The target is a DUF4325 domain-containing protein from Methanobrevibacter, possibly a single domain of it.

Target sequence: MSEIEVFLKKEIGTDLGSRQKIEKLFKNIDKTVSKVIMNFEGVEFMGRSFAQEYLNRKHIAPFEVIEKNMPEDIEKMFKIILELNNKL

Starting minibinder: MEKLTKEEVLYILEEYEDEMKEVAKLLGLSYDEVNIEDMVEQFLQTGGFDPEDVADFLVDYIMRLYKKQQ

The predicted pose of the binder on its target:
């Protein structure tokens, strides 16, 4: 049973906008990992396409995904994207 | 694939206008604060060619406007 911590600022950057970068990040995590901590410290922006791919990958992942240090404005961006996806 | 023209972007904006107003509302912004001309010009600079790219860009544009006002 193993746990890793991923710092999104380090691996991707302060602006989380690329669907392809988060897709690649998830695919590179060893499937034998049991828990991944996604650390949002220092992240300044999260775009809609990134957030959608992040949630899709989290949903199907063979490991538990926990968010940590998500800044308040990033949490709000995330909630808005979720509400837009559910609004119909 | 060809880049979207200004006219095509404006046409797509009409289709997504209600969604953009909802994003502004959720953020506590008046949609009148969104500079449509600036938004279109910035999108055209990205070279986007997919109508869905317009929608994603518009949502992100409004969210960046919100962050700037914080």
């Amino acid at each position: 049973m193993s746990e890793i911590e991923v710092f999104l600022k380090k691996e991707i950057g302060t602006d989380l906008g690329s669907r392809q970068k988060i897709e690649k990040l998830f695919k590179n995590i060893d499937k034998t990992v049991s828990k991944v901590i996604m650390n949002f410290e220092g992240v300044e922006f999260m775009g809609r396409s990134f957030a959608q791919e992040y949630l899709n990958r989290k949903h199907i992942a063979p490991f538990e995904v926990i968010e940590k240090n998500m800044p308040e404005d990033i949490e709000k961006m995330f909630k808005i994207i979720l509400e837009l996806n559910n609004k119909l | 694939m060809e880049k979207l023209t200004k006219e095509e972007v404006l046409y797509i904006l009409e289709e997504y206008e209600d969604e953009m107003k909802e994003v502004a509302k959720l953020l506590g912004l008046s949609y009148d604060e969104v500079n449509i001309e600036d938004m279109v010009e910035q999108f055209l600079q990205t070279g986007g060619f997919d109508p869905e790219d317009v929608a994603d860009f518009l949502v992100d544009y409004i969210m960046r406007l919100y962050k700037k006002q914080q």

All structures and substitution effects here are computed predictions, not measurements.

## Mutant 1: Ser30Pro and Ala55Leu

Ser30Pro and Ala55Leu together give a large predicted gain over the starting binder and become the baseline. On the binder's helix 3, Ala55 only grazes target Arg48, whereas the longer leucine rests against it. Loop position 30 makes no lasting target contact as either residue. Better packing at Arg48 is a plausible cause, though neither substitution is tested alone.

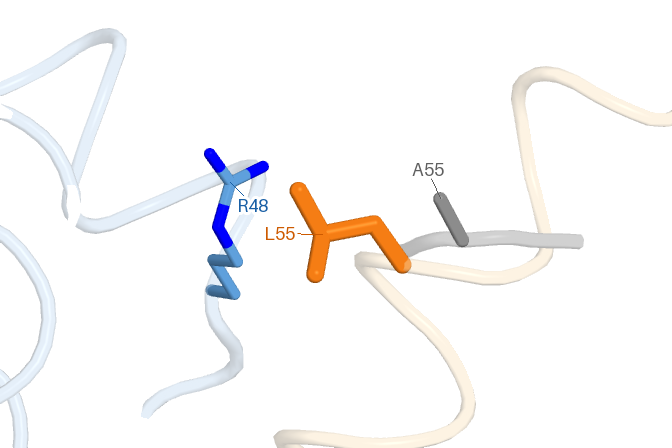
Ala55Leu beside target Arg48, with the old side chain gray, the new one orange and the target blue. Dashes in these pictures mark polar contacts in a single prediction; the text goes by what most predictions agree on, which may be fewer bonds.

## Mutant 2: Leu55Lys and Met63Ile

Combining Leu55Lys with Met63Ile is strongly disfavored by the calculation. In the baseline, Leu55 touches target Arg48, and Met63, also on helix 3, meets target Phe45, Lys76 and Met77. The mutant cannot be placed reliably, so repulsion between lysine and Arg48, or a poorly fitting isoleucine, remains conjecture.

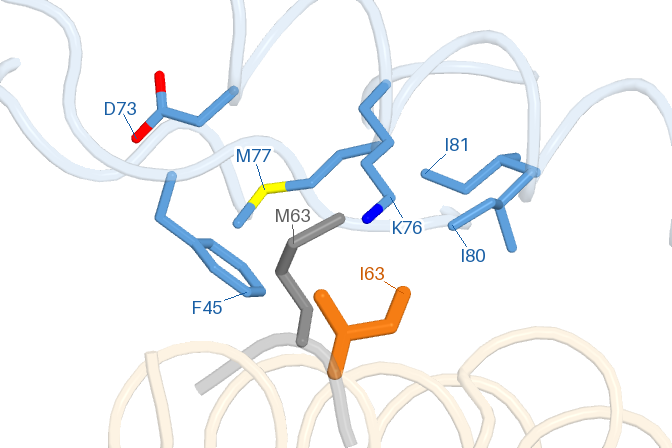
Met63Ile among target Phe45, Lys76, Met77 and their neighbors.

## Mutant 3: Tyr66Trp

With Tyr66Trp, computed binding goes up, and the substitution is kept. The helix 3 tyrosine lies against target Lys76 and hydrogen-bonds to it. Tryptophan gives up that bond but spreads across target Glu72, Asp73 and Lys76, suggesting that broad coverage is worth more here.

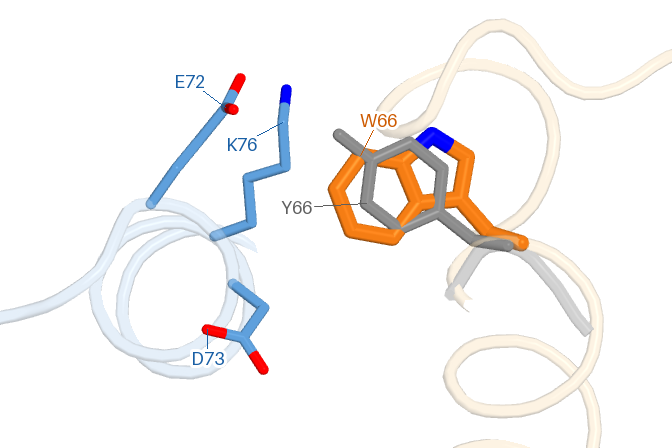
Tyr66Trp with target Glu72, Asp73 and Lys76.

## Mutant 4: Glu22Leu

Glu22Leu, on helix 1, is predicted to stabilize the complex and joins the baseline. The glutamate touches target Leu84 and forms a salt bridge with target Lys87, but sits near the like charge of target Glu83. Leucine settles against Glu83, probably relieving that repulsion. Binder Glu19 now pairs with Lys87, and binder Glu52 with target Arg48.

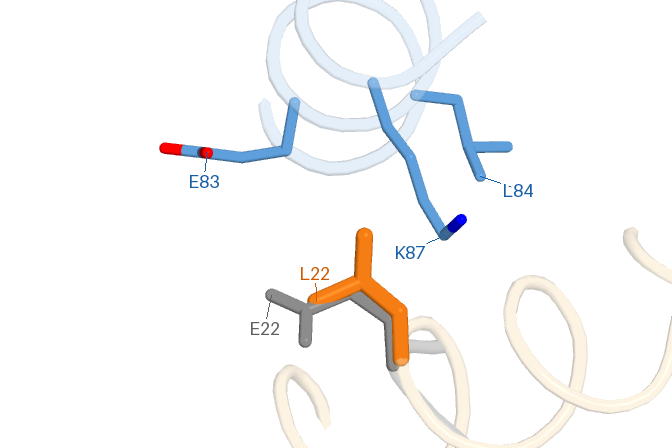
Glu22Leu with target Glu83, Leu84 and Lys87.

## Mutant 5: Asp18Tyr

Asp18Tyr makes the design less likely to bind, by the model, and is dropped. This helix 1 aspartate hardly reaches target Lys87, while tyrosine leans against it. The added contact does not explain the loss.

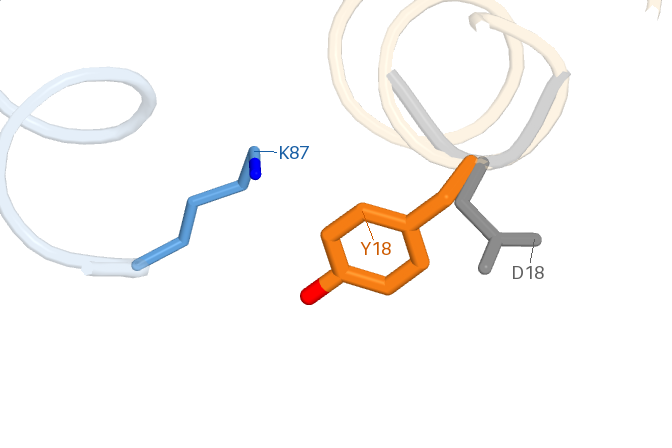
Asp18Tyr beside target Lys87.

## Mutant 6: Val59Ile

Val59Ile brings a large predicted loss, so valine stays. On helix 3, isoleucine keeps valine's contacts with target Arg48 and Met77 and adds target Leu84. However, binder Glu52 and Leu55 both lose their hold on Arg48, so the extra carbon may crowd a closely fitted site.

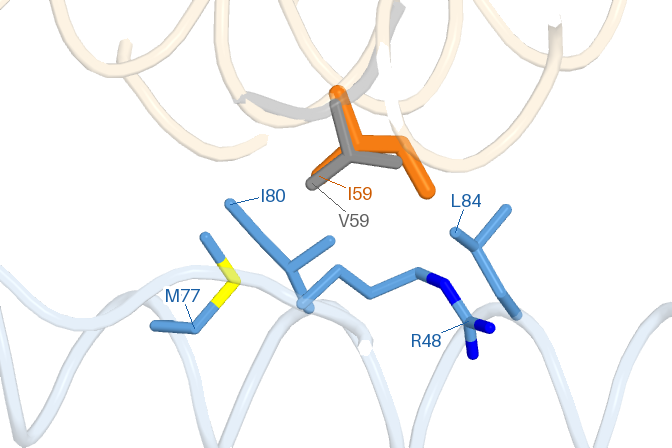
Val59Ile among target Arg48, Met77, Ile80 and Leu84.

## Mutant 7: Glu19Leu and Arg64Tyr

With Glu19Leu and Arg64Tyr, computed binding falls sharply, and neither is kept. Leu19 on helix 1 still touches target Leu84 and Leu88 but cannot form the salt bridge to target Lys87. On helix 3, Tyr64 loses arginine's contact with target Phe45, and binder Asp60 and Met63 also leave that ring. Disruption around Phe45 may be responsible, but this pair cannot establish it.

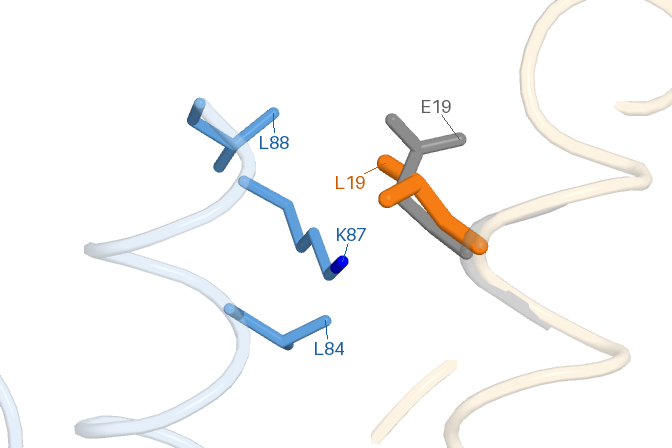
Glu19Leu with target Leu84, Lys87 and Leu88.

## Mutant 8: Glu19Ile

Glu19Ile leaves computed binding about the same, and the baseline retains glutamate. Isoleucine preserves the contacts with target Leu84 and Leu88 while losing the salt bridge to target Lys87. That bridge therefore seems dispensable, which casts more suspicion on Arg64Tyr in the previous mutant.

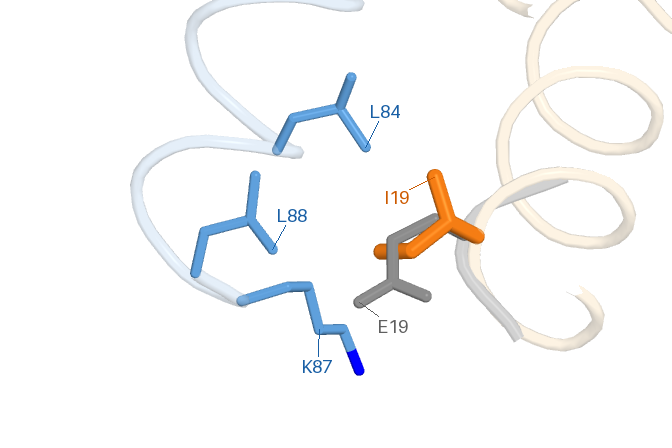
Glu19Ile with target Leu84, Lys87 and Leu88.

## Mutant 9: Leu27Ile

Leu27Ile is predicted to destabilize the complex greatly and is discarded. Both isomers reach from helix 1 to target Lys76 and Ile80, so the contacts offer no explanation. Isoleucine branches closer to the backbone, which may suit this helical position less well.

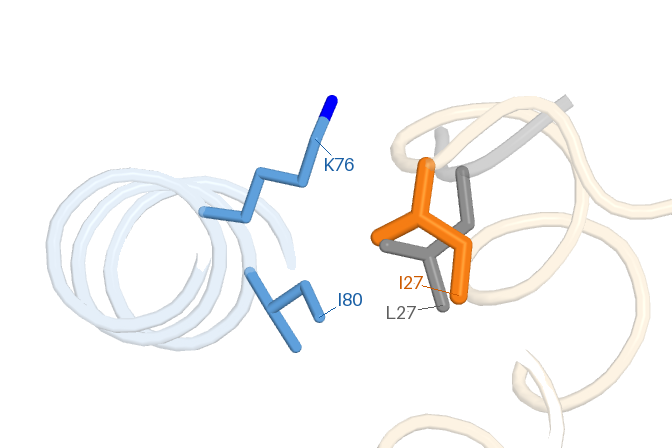
Leu27Ile against target Lys76 and Ile80.

## Mutant 10: Trp66Asn

Trp66Asn is heavily disfavored by the calculation, so tryptophan remains. Its rings cover target Asp73 and Lys76 in the baseline, whereas the small, polar asparagine finds no stable partner. Binder Leu27 and Met63 also lose touch with Lys76. The order of tryptophan, tyrosine and asparagine suggests that this site rewards a large aromatic surface.

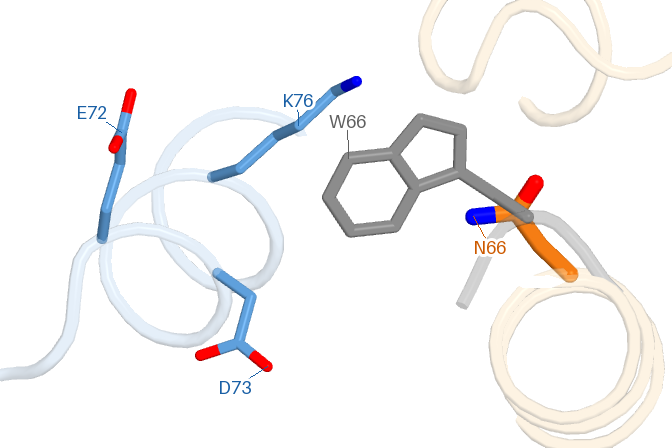
Trp66Asn with target Glu72, Asp73 and Lys76.

## Mutant 11: Leu55Val and Asp60Leu

Leu55Val with Asp60Leu produces a large predicted loss, and the baseline stands. Val55 still touches target Arg48. Asp60, also on helix 3, lies against target Phe45 and Gly47 and hydrogen-bonds to the Arg48 backbone, while leucine keeps only the Phe45 contact. Losing that bond is probably costly, though the shorter valine may contribute.

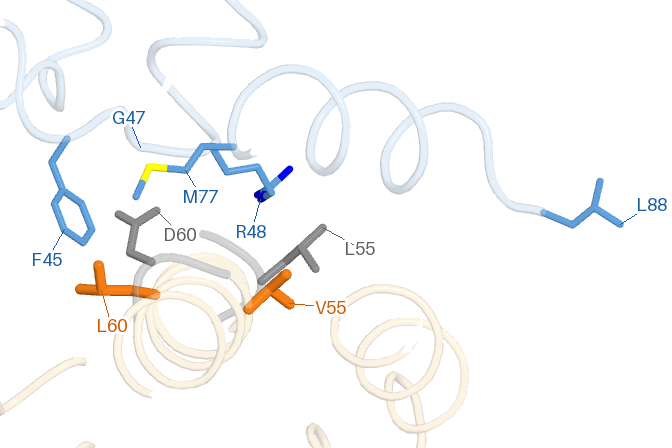
Asp60Leu and Leu55Val with target Phe45, Gly47, Arg48, Met77 and Leu88.

## Mutant 12: Val59Ala

Val59Ala lowers computed binding and is not adopted. Alanine still meets target Arg48 but no longer reaches target Met77. Since isoleucine also fares poorly, the site appears to select for size, with alanine underfilling it.

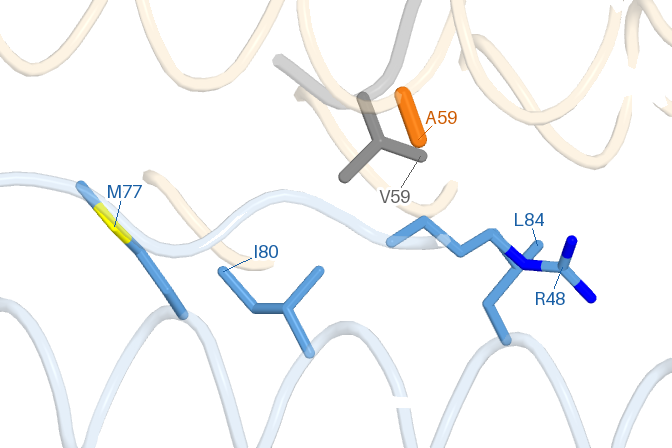
Val59Ala among target Arg48, Met77, Ile80 and Leu84.

## Mutant 13: Glu19Val and Asp60Lys

The mutant carrying Glu19Val and Asp60Lys is far less likely to bind, by the model, and is set aside. No dependable arrangement of the complex emerges, so its contacts are unknown. Binder position 19 tolerates the similar isoleucine, making Asp60Lys the likelier cause. Lysine cannot accept aspartate's hydrogen bond from the target Arg48 backbone, and would bring positive charge near that arginine.

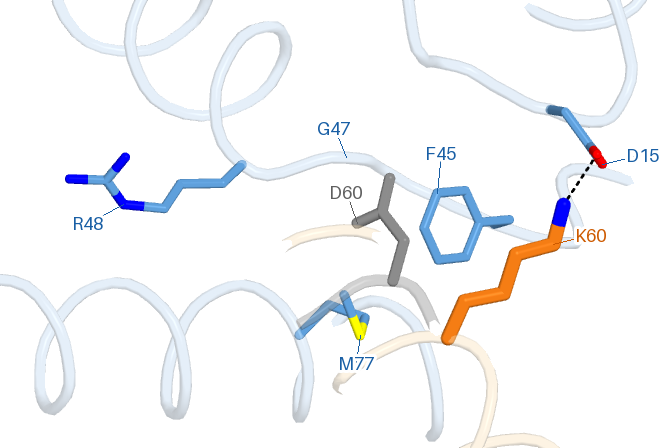
Asp60Lys with target Asp15, Phe45, Gly47, Arg48 and Met77.

## Mutant 14: Lys67Gln

Lys67Gln is roughly neutral in the calculation, and lysine stays. From helix 3, both residues hydrogen-bond to the backbone of target Glu44. Glutamine loses the contact with target Phe45 and the salt bridge to target Asp73, suggesting that the charge is not essential.

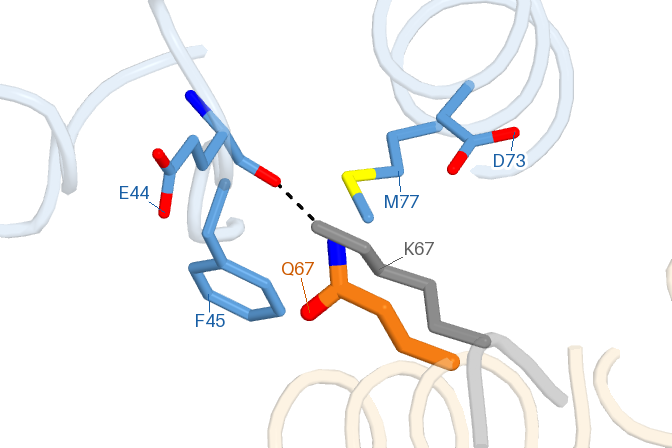
Lys67Gln with target Glu44, Phe45, Asp73 and Met77.

## Mutant 15: Leu55Ile

Leu55Ile sends computed binding steeply down, so leucine is retained. Either side chain touches target Arg48, but in the mutant binder Glu19 loses its salt bridge, and binder Met63 and Lys67 lose packing against target Lys76 and Asp73, respectively. The altered branching may shift how the helices sit.

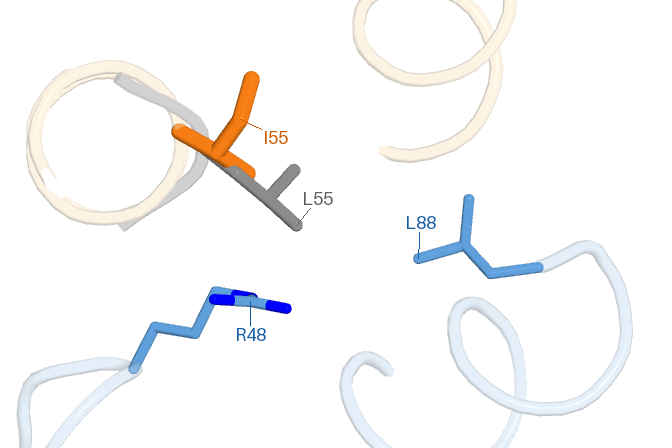
Leu55Ile beside target Arg48 and Leu88.

## Mutant 16: Asp56Glu

Asp56Glu causes a large predicted loss and is rejected. The helix 3 aspartate touches target Ser49 and forms a salt bridge with target Arg48, whereas glutamate keeps only the Ser49 contact. The charge is identical, so the longer side chain probably misplaces it.

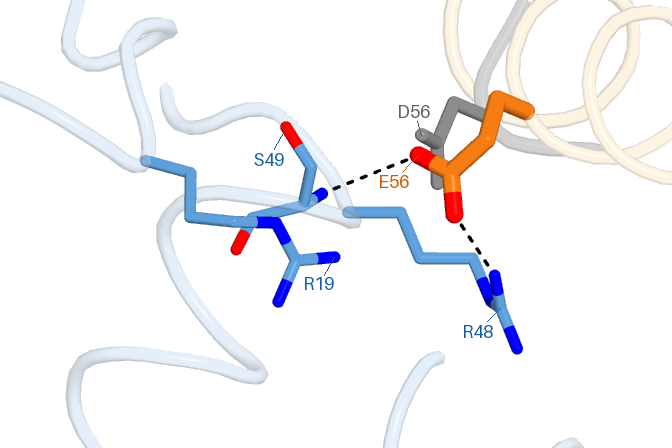
Asp56Glu with target Arg19, Arg48 and Ser49.

## Mutant 17: Val59Trp

Val59Trp is predicted to destabilize the complex severely, and valine again stays. Tryptophan retains target Arg48 and Met77, adds target Gly47, Ile80 and Ile81, and hydrogen-bonds to the target Met46 backbone. Yet binder Glu19 parts from target Lys87, and binder Asp56 from target Ser49. The bulky rings may gain local contacts at the expense of the overall fit.

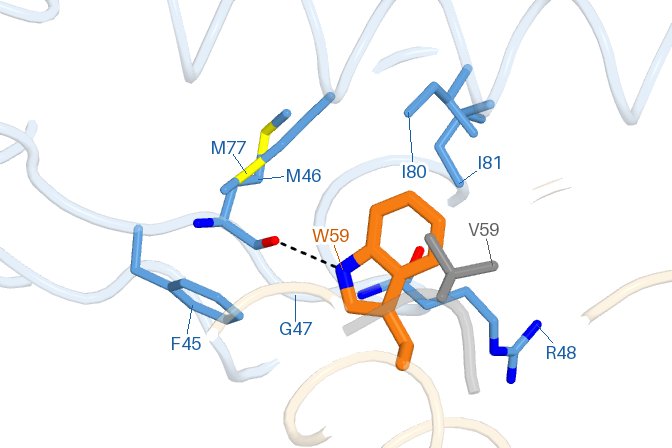
Val59Trp among target Met46, Gly47, Arg48, Met77, Ile80 and Ile81.

## Mutant 18: Glu19Phe and Met63Tyr

Glu19Phe plus Met63Tyr is disfavored by the calculation, leaving the baseline unchanged. Phe19 keeps target Leu84 but loses target Lys87 and Leu88. Tyr63 retains target Phe45 and Met77 and trades target Lys76 for Asp73, bonding to its backbone, while binder Asp60 slips off Phe45. Either substitution could account for the loss.

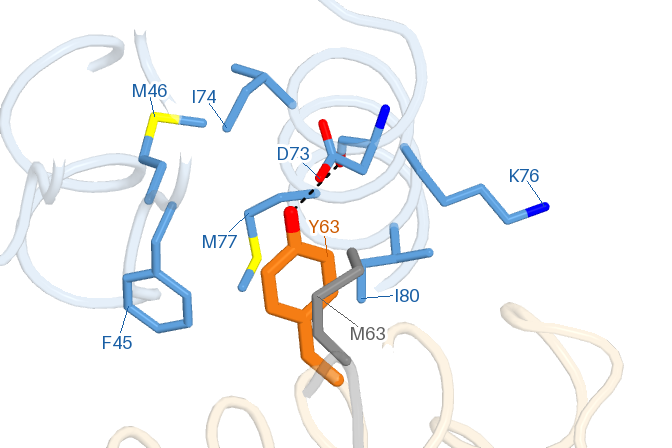
Met63Tyr with target Phe45, Asp73, Lys76, Met77 and their neighbors.

## What the predictions favor

The best design carries Glu22Leu, Ser30Pro, Ala55Leu and Tyr66Trp. It shows a large predicted gain over the start, and its interface is modelled with confidence.

Final sequence: MEKLTKEEVLYILEEYEDEMKLVAKLLGLPYDEVNIEDMVEQFLQTGGFDPEDVLDFLVDYIMRLWKKQQ

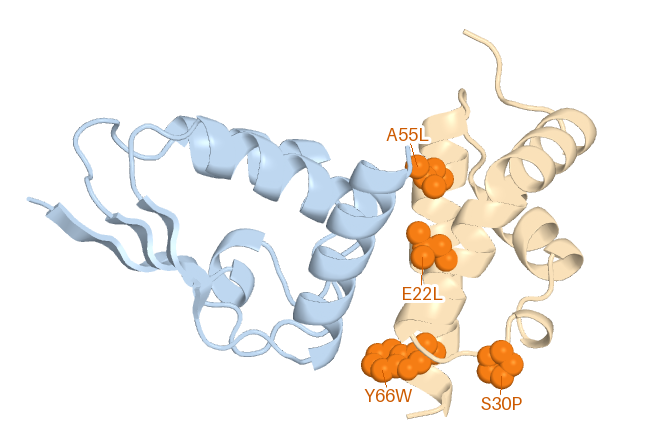
The final complex, with the target pale blue, the binder pale orange and the side chains that differ from the start as orange spheres.

The predictions favor a binder whose helix 3 fits closely around target Arg48, with leucine at 55, valine at 59, a short aspartate at 56 for the salt bridge, and probably aspartate at 60 for the backbone hydrogen bond. Binder Met63 and Arg64 cover target Phase45, though neither is tested alone, and a broad tryptophan at 66 suits target Asp73 and Lys76. On helix 1, leucine is preferred at 22, beside target Glu83, and at 27, against target Lys76 and Ile80. Binder positions 19 and 67 are more forgiving, accepting isoleucine and glutamine, respectively.

The calculations argue against negative charge next to target Glu83, isoleucine at binder position 27 or 55, a longer acid at 56, a larger or smaller residue at 59, and a small polar one at 66. On this surface, they favor side chains of matching shape and length over those that simply add contacts.